# Reading a nanobody interface, mutation by mutation

How does a binder hold a surface whose chemistry changes from one patch to the next? This site on the Retrotransposon Copia-like N-terminal domain-containing protein, from the Heliantheae alliance, includes a proline-rich loop, a largely polar loop and a helical stretch that mixes charged and hydrophobic side chains. Each offers different partners, and one binder has to accommodate them together.

Target sequence: MAKDDIPDPSASKPNPLHPAYSVSNIQTKIRVLDGSKVTYSSWVTLFRLHLLAYKVLDHITGAPPPIATSPDLPCWQELDALVLQWIYSTVSDELLNRILAPNTIAYTAWSKLEKIFLSNKKA

Starting nanobody (VHH): DVQLQESGGGLVQAGGSLRLSCAASGSILDFYATGWWRQAPGKEREFVARINSFDGIELADSVKGRFTISIDSAENTLALQMNRLKPEDTAVYYCFAIDNKAYWGQGTQVTVSS

In silico complex, binder last:
Amino acid sequence: MAKDDIPDPSASKPNPLHPAYSVSNIQTKIRVLDGSKVTYSSWVTLFRLHLLAYKVLDHITGAPPPIATSPDLPCWQELDALVLQWIYSTVSDELLNRILAPNTIAYTAWSKLEKIFLSNKKA
Amino acid sequence: DVQLQESGGGLVQAGGSLRLSCAASGSILDFYATGWWRQAPGKEREFVARINSFDGIELADSVKGRFTISIDSAENTLALQMNRLKPEDTAVYYCFAIDNKAYWGQGTQVTVSS
Repeated sequence: MAKDDIPDPSASKPNPLHPAYSVSNIQTKIRVLDGSKVTYSSWVTLFRLHLLAYKVLDHITGAPPPIATSPDLPCWQELDALVLQWIYSTVSDELLNRILAPNTIAYTAWSKLEKIFLSNKKA
Repeated sequence: DVQLQESGGGLVQAGGSLRLSCAASGSILDFYATGWWRQAPGKEREFVARINSFDGIELADSVKGRFTISIDSAENTLALQMNRLKPEDTAVYYCFAIDNKAYWGQGTQVTVSS
């Protein structure tokens, strides 16, 4: 532990002051992506702004989670679960059925959506 | 689960070059992201380089212009070409990959002597 050697039971707990925890209903902020009424490019633009504003943009950039022994991992996992739930809550039922997976991370769901919409442009 | 194994580490003089490889048990082209982090003694693990599935290459500022990351699809490996090595590059280098979840390799030691 680089910062503080004192045992602290709260060191592995999420920071309750993190701004991402203040988001109570993502659908009031982000419209549901369906590929037609709400296009992929517009959804991505607004979603990235949301993540930047709430300080969790790094969850969709392909950075790996902290390693298993890091005291930061539990906090990271909770924030990642929020981002993942925001993705799942702002896509259509059809898209959700295509990207939903157990025991996964936000970057994976993000990448599955990217693959759906950008791979089709190559055809 | 995916297994990752680094190779190519070793001792090199400052100014020299090394090429690291990371072999994966699955197809490396199927990962959403893959890349390298490193950890020097007494420091936290730090980002070095990554490739995502849509051609995004990111390098840490400290290695830009010296390191190159690439995928060798014929060998099914991720490579890190490290040129103009400095003593500050001395670290254990870990590869990582992301598919449904994230995986780390066991690490390979790079030591750059002055």

Residues are numbered sequentially along each chain, without an antibody numbering scheme. All structures and binding effects here are model predictions, and experiments might show something different.

At the start, the binder's framework and parts of its CDR2 and CDR3 loops meet the target's proline-rich loop, T61 to I67. CDR3 also reaches the polar loop around target N103, while CDR1 and CDR2 lie against the helical stretch from target Y107 onward. Each step mutates the running best and is compared with it. Mutations always refer to the binder.

## Step 1: K101Q

What happens when a CDR3 lysine becomes glutamine?

Result: Predicted binding is improved. K101 only grazes target N103 and T108, whereas Q101 rests against N103 and hydrogen-bonds to its backbone. A neutral amide seems to suit this uncharged loop better than a long, positive side chain. K101Q joins the running best.

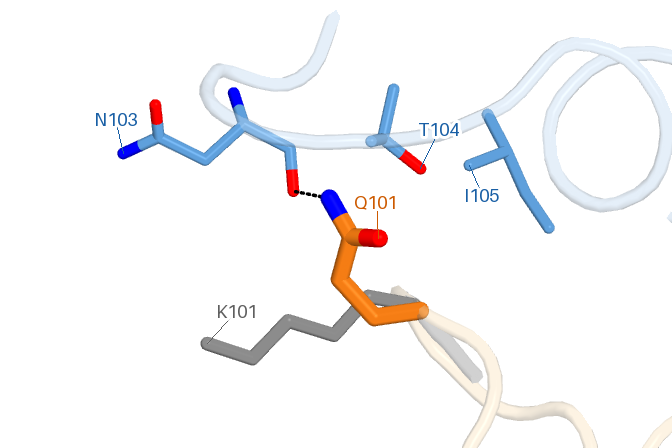
K101Q beside target N103, T104 and I105, with the old side chain in gray, the new one in orange and target residues in blue. Here and below, any dashes link polar atoms that lie close in one sampled model; a bond that most other predictions lack is treated as absent in the text.

## Step 2: D55G

How does the design respond to glycine in place of a CDR2 aspartate?

Result: Predicted binding is much weaker. The variant has no reliable pose, although D55 makes no lasting contact with the target, so the contacts do not explain the loss. Glycine frees the backbone and might loosen the shape of CDR2. D55 stays.

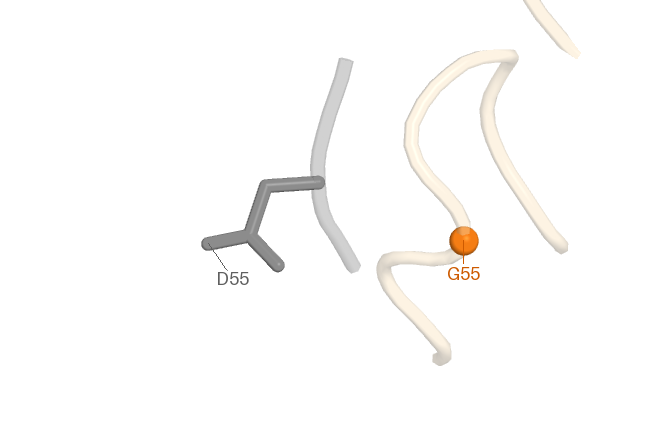
D55G, with the variant overlaid on the earlier pose and no target residue near enough to draw.

## Step 3: R50P

What does proline do at position 50 of CDR2?

Result: It weakens predicted binding. R50 hydrogen-bonds to the backbone of target T61 and lies against G62, while P50 keeps no stable contact. The binder's framework adjusts: W37 reaches target I67, R45 trades its packing on I67 for backbone bonds to P64 and P65, and W104 leaves P64. These new contacts apparently fail to compensate, and R50 is kept.

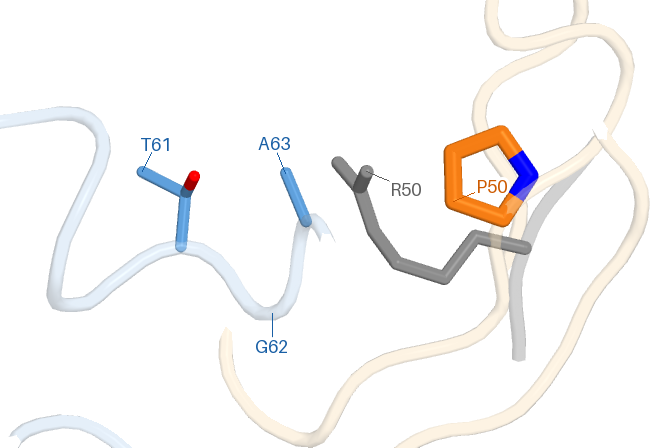
R50P near target T61, G62 and A63.

## Step 4: R50H

How does histidine fare at the same position?

Result: Predicted binding is essentially unchanged. H50 still covers target G62 but lacks the bond to T61, so that bond looks dispensable. Proline's problem may instead be the lost packing on G62 or its constraint on the binder's backbone. The running best retains R50.

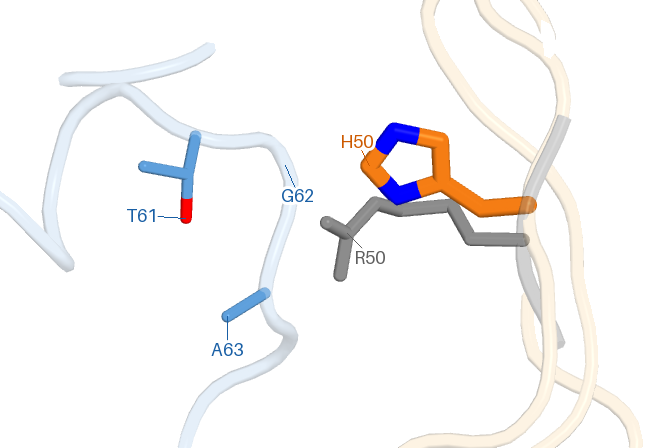
R50H near target T61, G62 and A63.

## Step 5: G56R

What follows when a CDR2 glycine becomes arginine?

Result: Predicted binding is stronger. G56 has no persistent contact, but R56 forms a salt bridge with E114 on the target helix. Binder N52 also gains a hydrogen bond to the backbone of target T61. The long, positive side chain probably helps by reaching an acid that glycine cannot engage. The running best now carries K101Q/G56R.

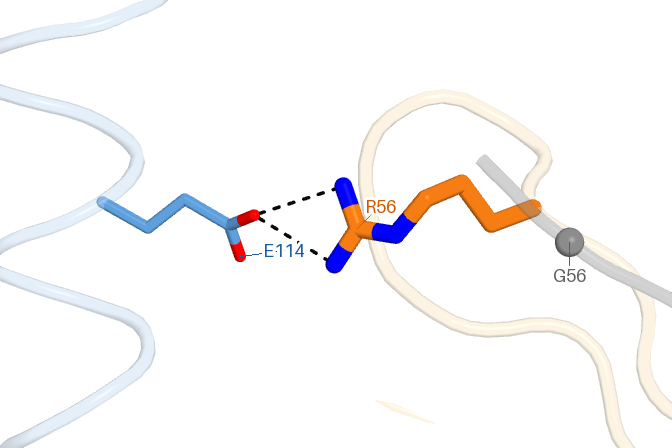
G56R with target E114.

## Step 6: D99H

What is the effect of swapping a CDR3 aspartate for histidine?

Result: Predicted binding stays about level. Both residues bond to target T108 through their own backbone, which may explain the tolerance. Nearby, binder I98 gains packing on target I105, while binder N100 loses its bonds to the P102 and N103 backbone and its side-chain bond to T104. These changes may offset each other. D99H is not carried forward.

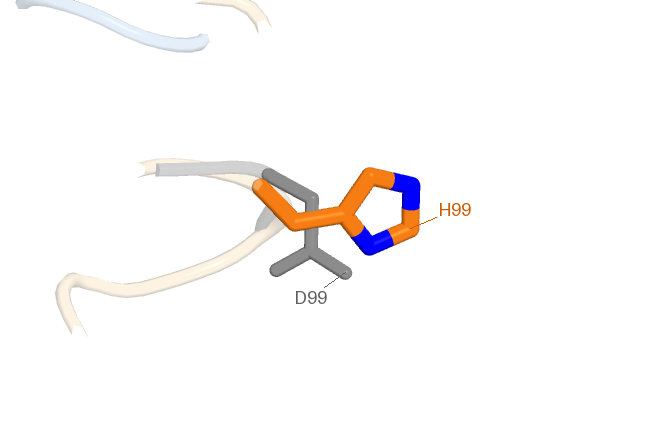
D99H, with no target residue close enough to be shown.

## Step 7: Y32Q

What happens if glutamine replaces the CDR1 tyrosine at position 32?

Result: Predicted binding is greatly reduced. Y32 spreads across target Y107, T108, S111, K112 and K115, and its backbone bonds to Y107. With Q32 the binder shifts, and the glutamine instead bonds to target T104 and T108 and touches I105. Binder R45 leaves I67, and N52 loses its bonds to T61 and Y107. A flexible amide seems a poor substitute for a broad ring on this helix, so Y32 remains.

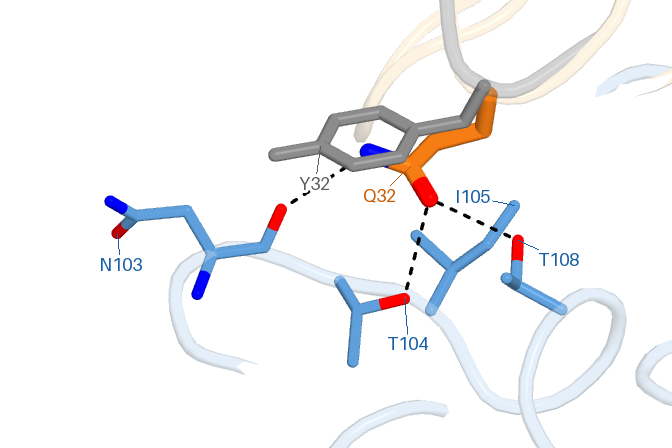
Y32Q near target N103, T104, I105 and T108, with the old binder overlaid on the new pose.

## Step 8: F96L

How does leucine compare with phenylalanine at the base of CDR3?

Result: Predicted binding is far weaker. L96 touches target P64 just as F96 does, yet binder Y32 loses its bond and packing with target Y107, and R45 loses I67. Aromatic rings stack well on proline, and this one may also set the binder's angle against the target. Hydrophobicity alone appears insufficient. F96 is retained.

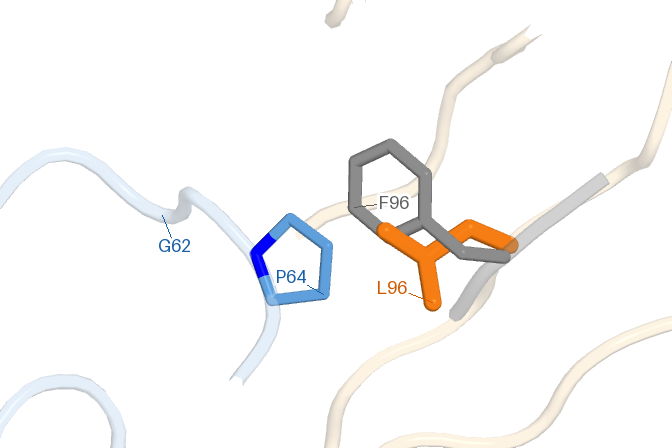
F96L beside target G62 and P64.

## Step 9: F54Y

What does an added hydroxyl do on the CDR2 phenylalanine?

Result: Predicted binding is sharply reduced. F54 lies against target E114, K115 and L118, probably using the hydrocarbon portions of the charged side chains as well as the leucine. The Y54 variant yields no dependable pose. Its hydroxyl may be crowded or buried without a partner, but there are no contacts to confirm this. F54 stays.

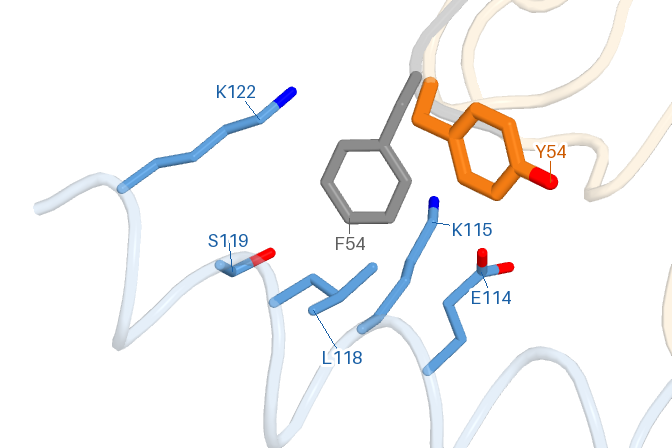
F54Y overlaid on the earlier pose, with target E114, K115, L118, S119 and K122.

## Step 10: F54T

And what does the smaller threonine do there?

Result: The mutation leaves predicted binding weaker. T54 merely brushes target E114 and gives up K115 and L118. The salt bridge from binder R56 disappears too, as do the N52 bonds to target T61 and Y107. This suggests that the phenyl ring both covers the helix and positions its CDR2 neighbours. The mutation is dropped.

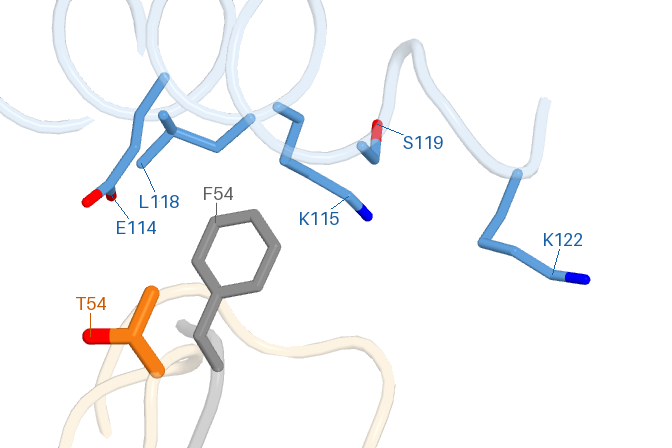
F54T near target E114, K115, L118, S119 and K122.

## Step 11: Q101V

What changes when valine takes position 101 in CDR3?

Result: Predicted binding is roughly unchanged. V101 lacks glutamine's bond to target N103 and only skims N103, T104 and T108. Meanwhile, binder N100 gains a backbone bond to T108, and A102 gains packing on P64. These may compensate, or the benefit in step 1 may come partly from removing lysine. Q101 remains in the running best.

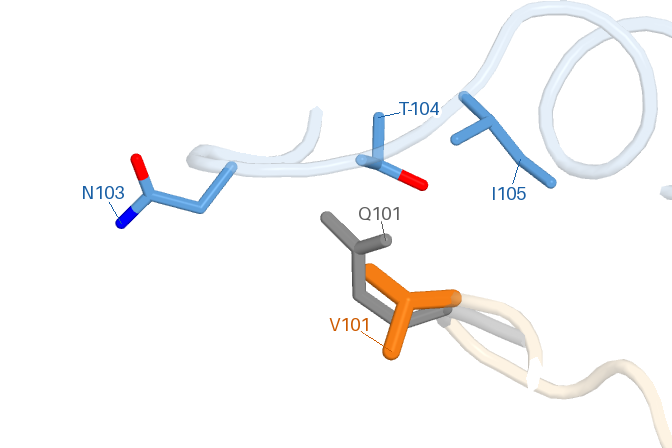
Q101V beside target N103, T104 and I105.

## Step 12: I98F

How does the design take a phenylalanine in place of a CDR3 isoleucine?

Result: Predicted binding becomes much weaker. I98 sits against target G62 and Y107, where the proline-rich loop meets the helix. With F98, no trustworthy pose emerges. A plausible reading is that this junction fits a branched aliphatic side chain but cannot take a larger, rigid ring. I98 is kept.

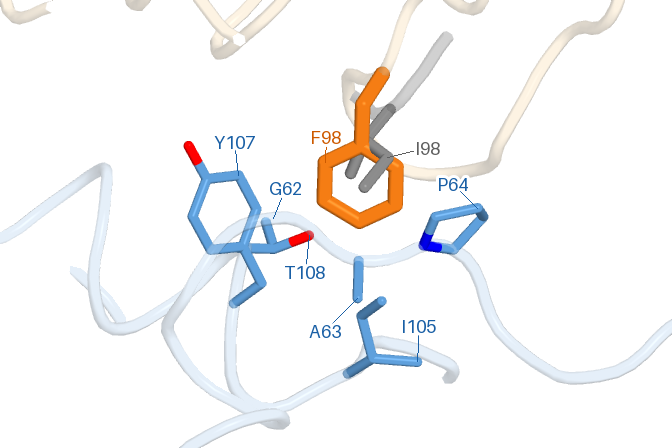
I98F among target G62, A63, P64, I105, Y107 and T108.

## Step 13: Y32H

What does histidine do at position 32 of CDR1?

Result: Predicted binding is heavily reduced. The pose moves, and H32 gives up most of tyrosine's helix contacts, bonding to target T108 and the N103 backbone and touching T104 and I105. Binder R50 and N52 find new contacts, but A33 leaves Y107, R45 leaves I67, and N52 loses T61. Like glutamine, this smaller, more polar residue seems unable to hold the original arrangement. Y32 stays.

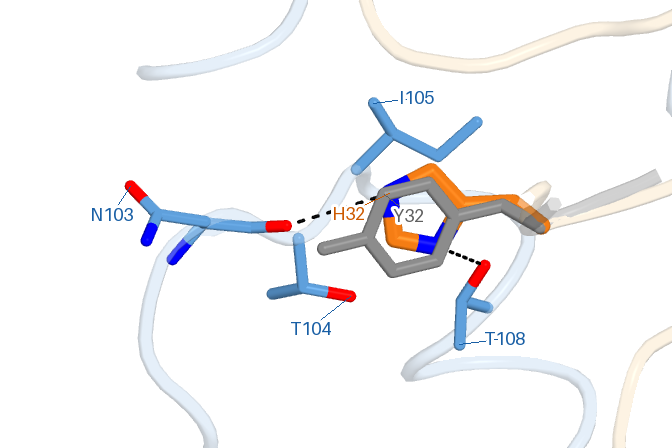
Y32H near target N103, T104, I105 and T108, with the old binder superimposed on the new pose.

## Step 14: F54K

What happens with lysine at position 54 of CDR2?

Result: Predicted binding is far weaker. K54 keeps contact with target L118 but loses E114 and K115, although binder S53 gains a hydrogen bond to E114. Lysine forms no salt bridge here, and its charge may sit poorly near target K115. Together, the substitutions at 54 suggest a need for a flat, nonpolar ring. F54 is retained.

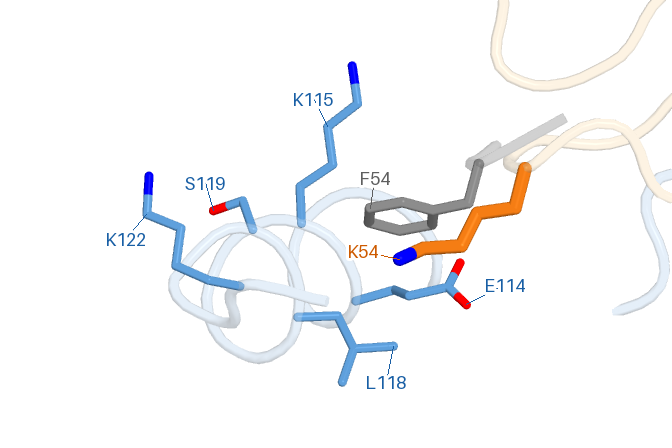
F54K with target E114, K115, L118, S119 and K122.

## Step 15: F96H

How does histidine behave at the base of CDR3?

Result: There is a large reduction in predicted binding. H96 loses target P64 and settles on no other partner. The binder shifts, Y32 loses its hold on target Y107, and N52 no longer bonds to T61. Since leucine also falls short, this position seems to need both the size and the nonpolar face of phenylalanine. F96 remains.

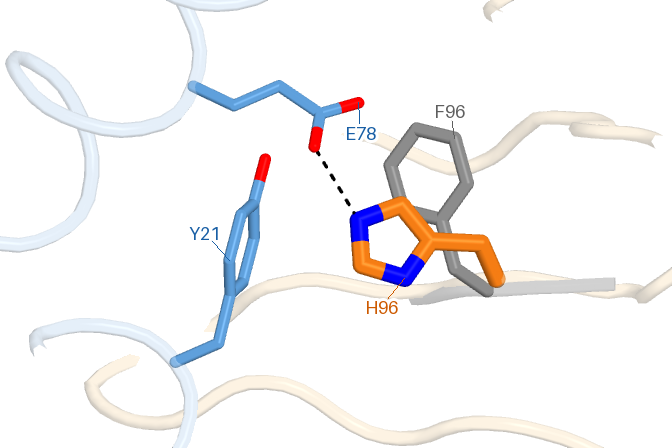
F96H with target Y21 and E78, with the old binder overlaid on the new pose.

## Step 16: R56E

What does reversing the charge at position 56 of CDR2 do?

Result: Predicted binding is reduced. The salt bridge gives way to a negative side chain close to the equally negative target E114. Binder Y32 loses its backbone bond to Y107, and N52 loses its bonds to T61 and Y107. Repulsion is a likely cause, consistent with charge pairing being the source of the gain in step 5. R56 is kept.

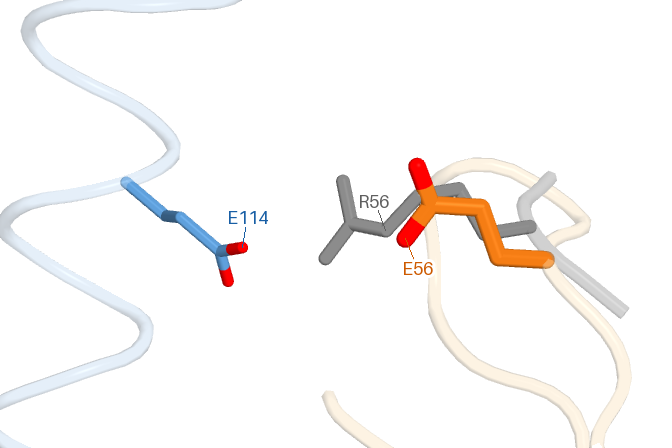
R56E with target E114.

## The final design: K101Q/G56R

The overall best carries K101Q/G56R. Its predicted binding is much stronger than that of the starting nanobody, and its interface is modelled with confidence.

Final sequence: DVQLQESGGGLVQAGGSLRLSCAASGSILDFYATGWWRQAPGKEREFVARINSFDRIELADSVKGRFTISIDSAENTLALQMNRLKPEDTAVYYCFAIDNQAYWGQGTQVTVSS

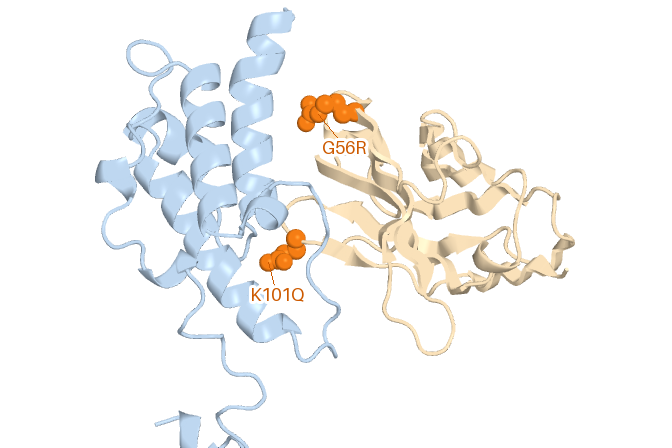
The whole final complex, with the target in pale blue, the binder in pale orange and the K101Q/G56R side chains as orange spheres.

## What this target wants from a binder

The predictions favor a closely fitted hydrophobic and aromatic core: binder Y32 along the helix from target Y107 to K115, F54 against E114, K115 and L118, F96 on P64, and I98 between G62 and Y107. Every replacement tried at these positions weakens predicted binding, even conservative ones. Framework W37, R45 and W104 add contacts with the proline-rich loop, though they are never mutated here.

Around that core, the predictions favor a positive side chain at binder position 56 to pair with target E114, and a neutral one at 101, where glutamine and valine perform similarly. Positions 50 and 99 each tolerate histidine, without a gain.

They argue against proline at 50, glycine at 55, a negative charge at 56, a bulky ring at 98, and smaller or more polar residues at 32, 54 and 96. In these models, new hydrogen bonds do not make up for losing the core's fit.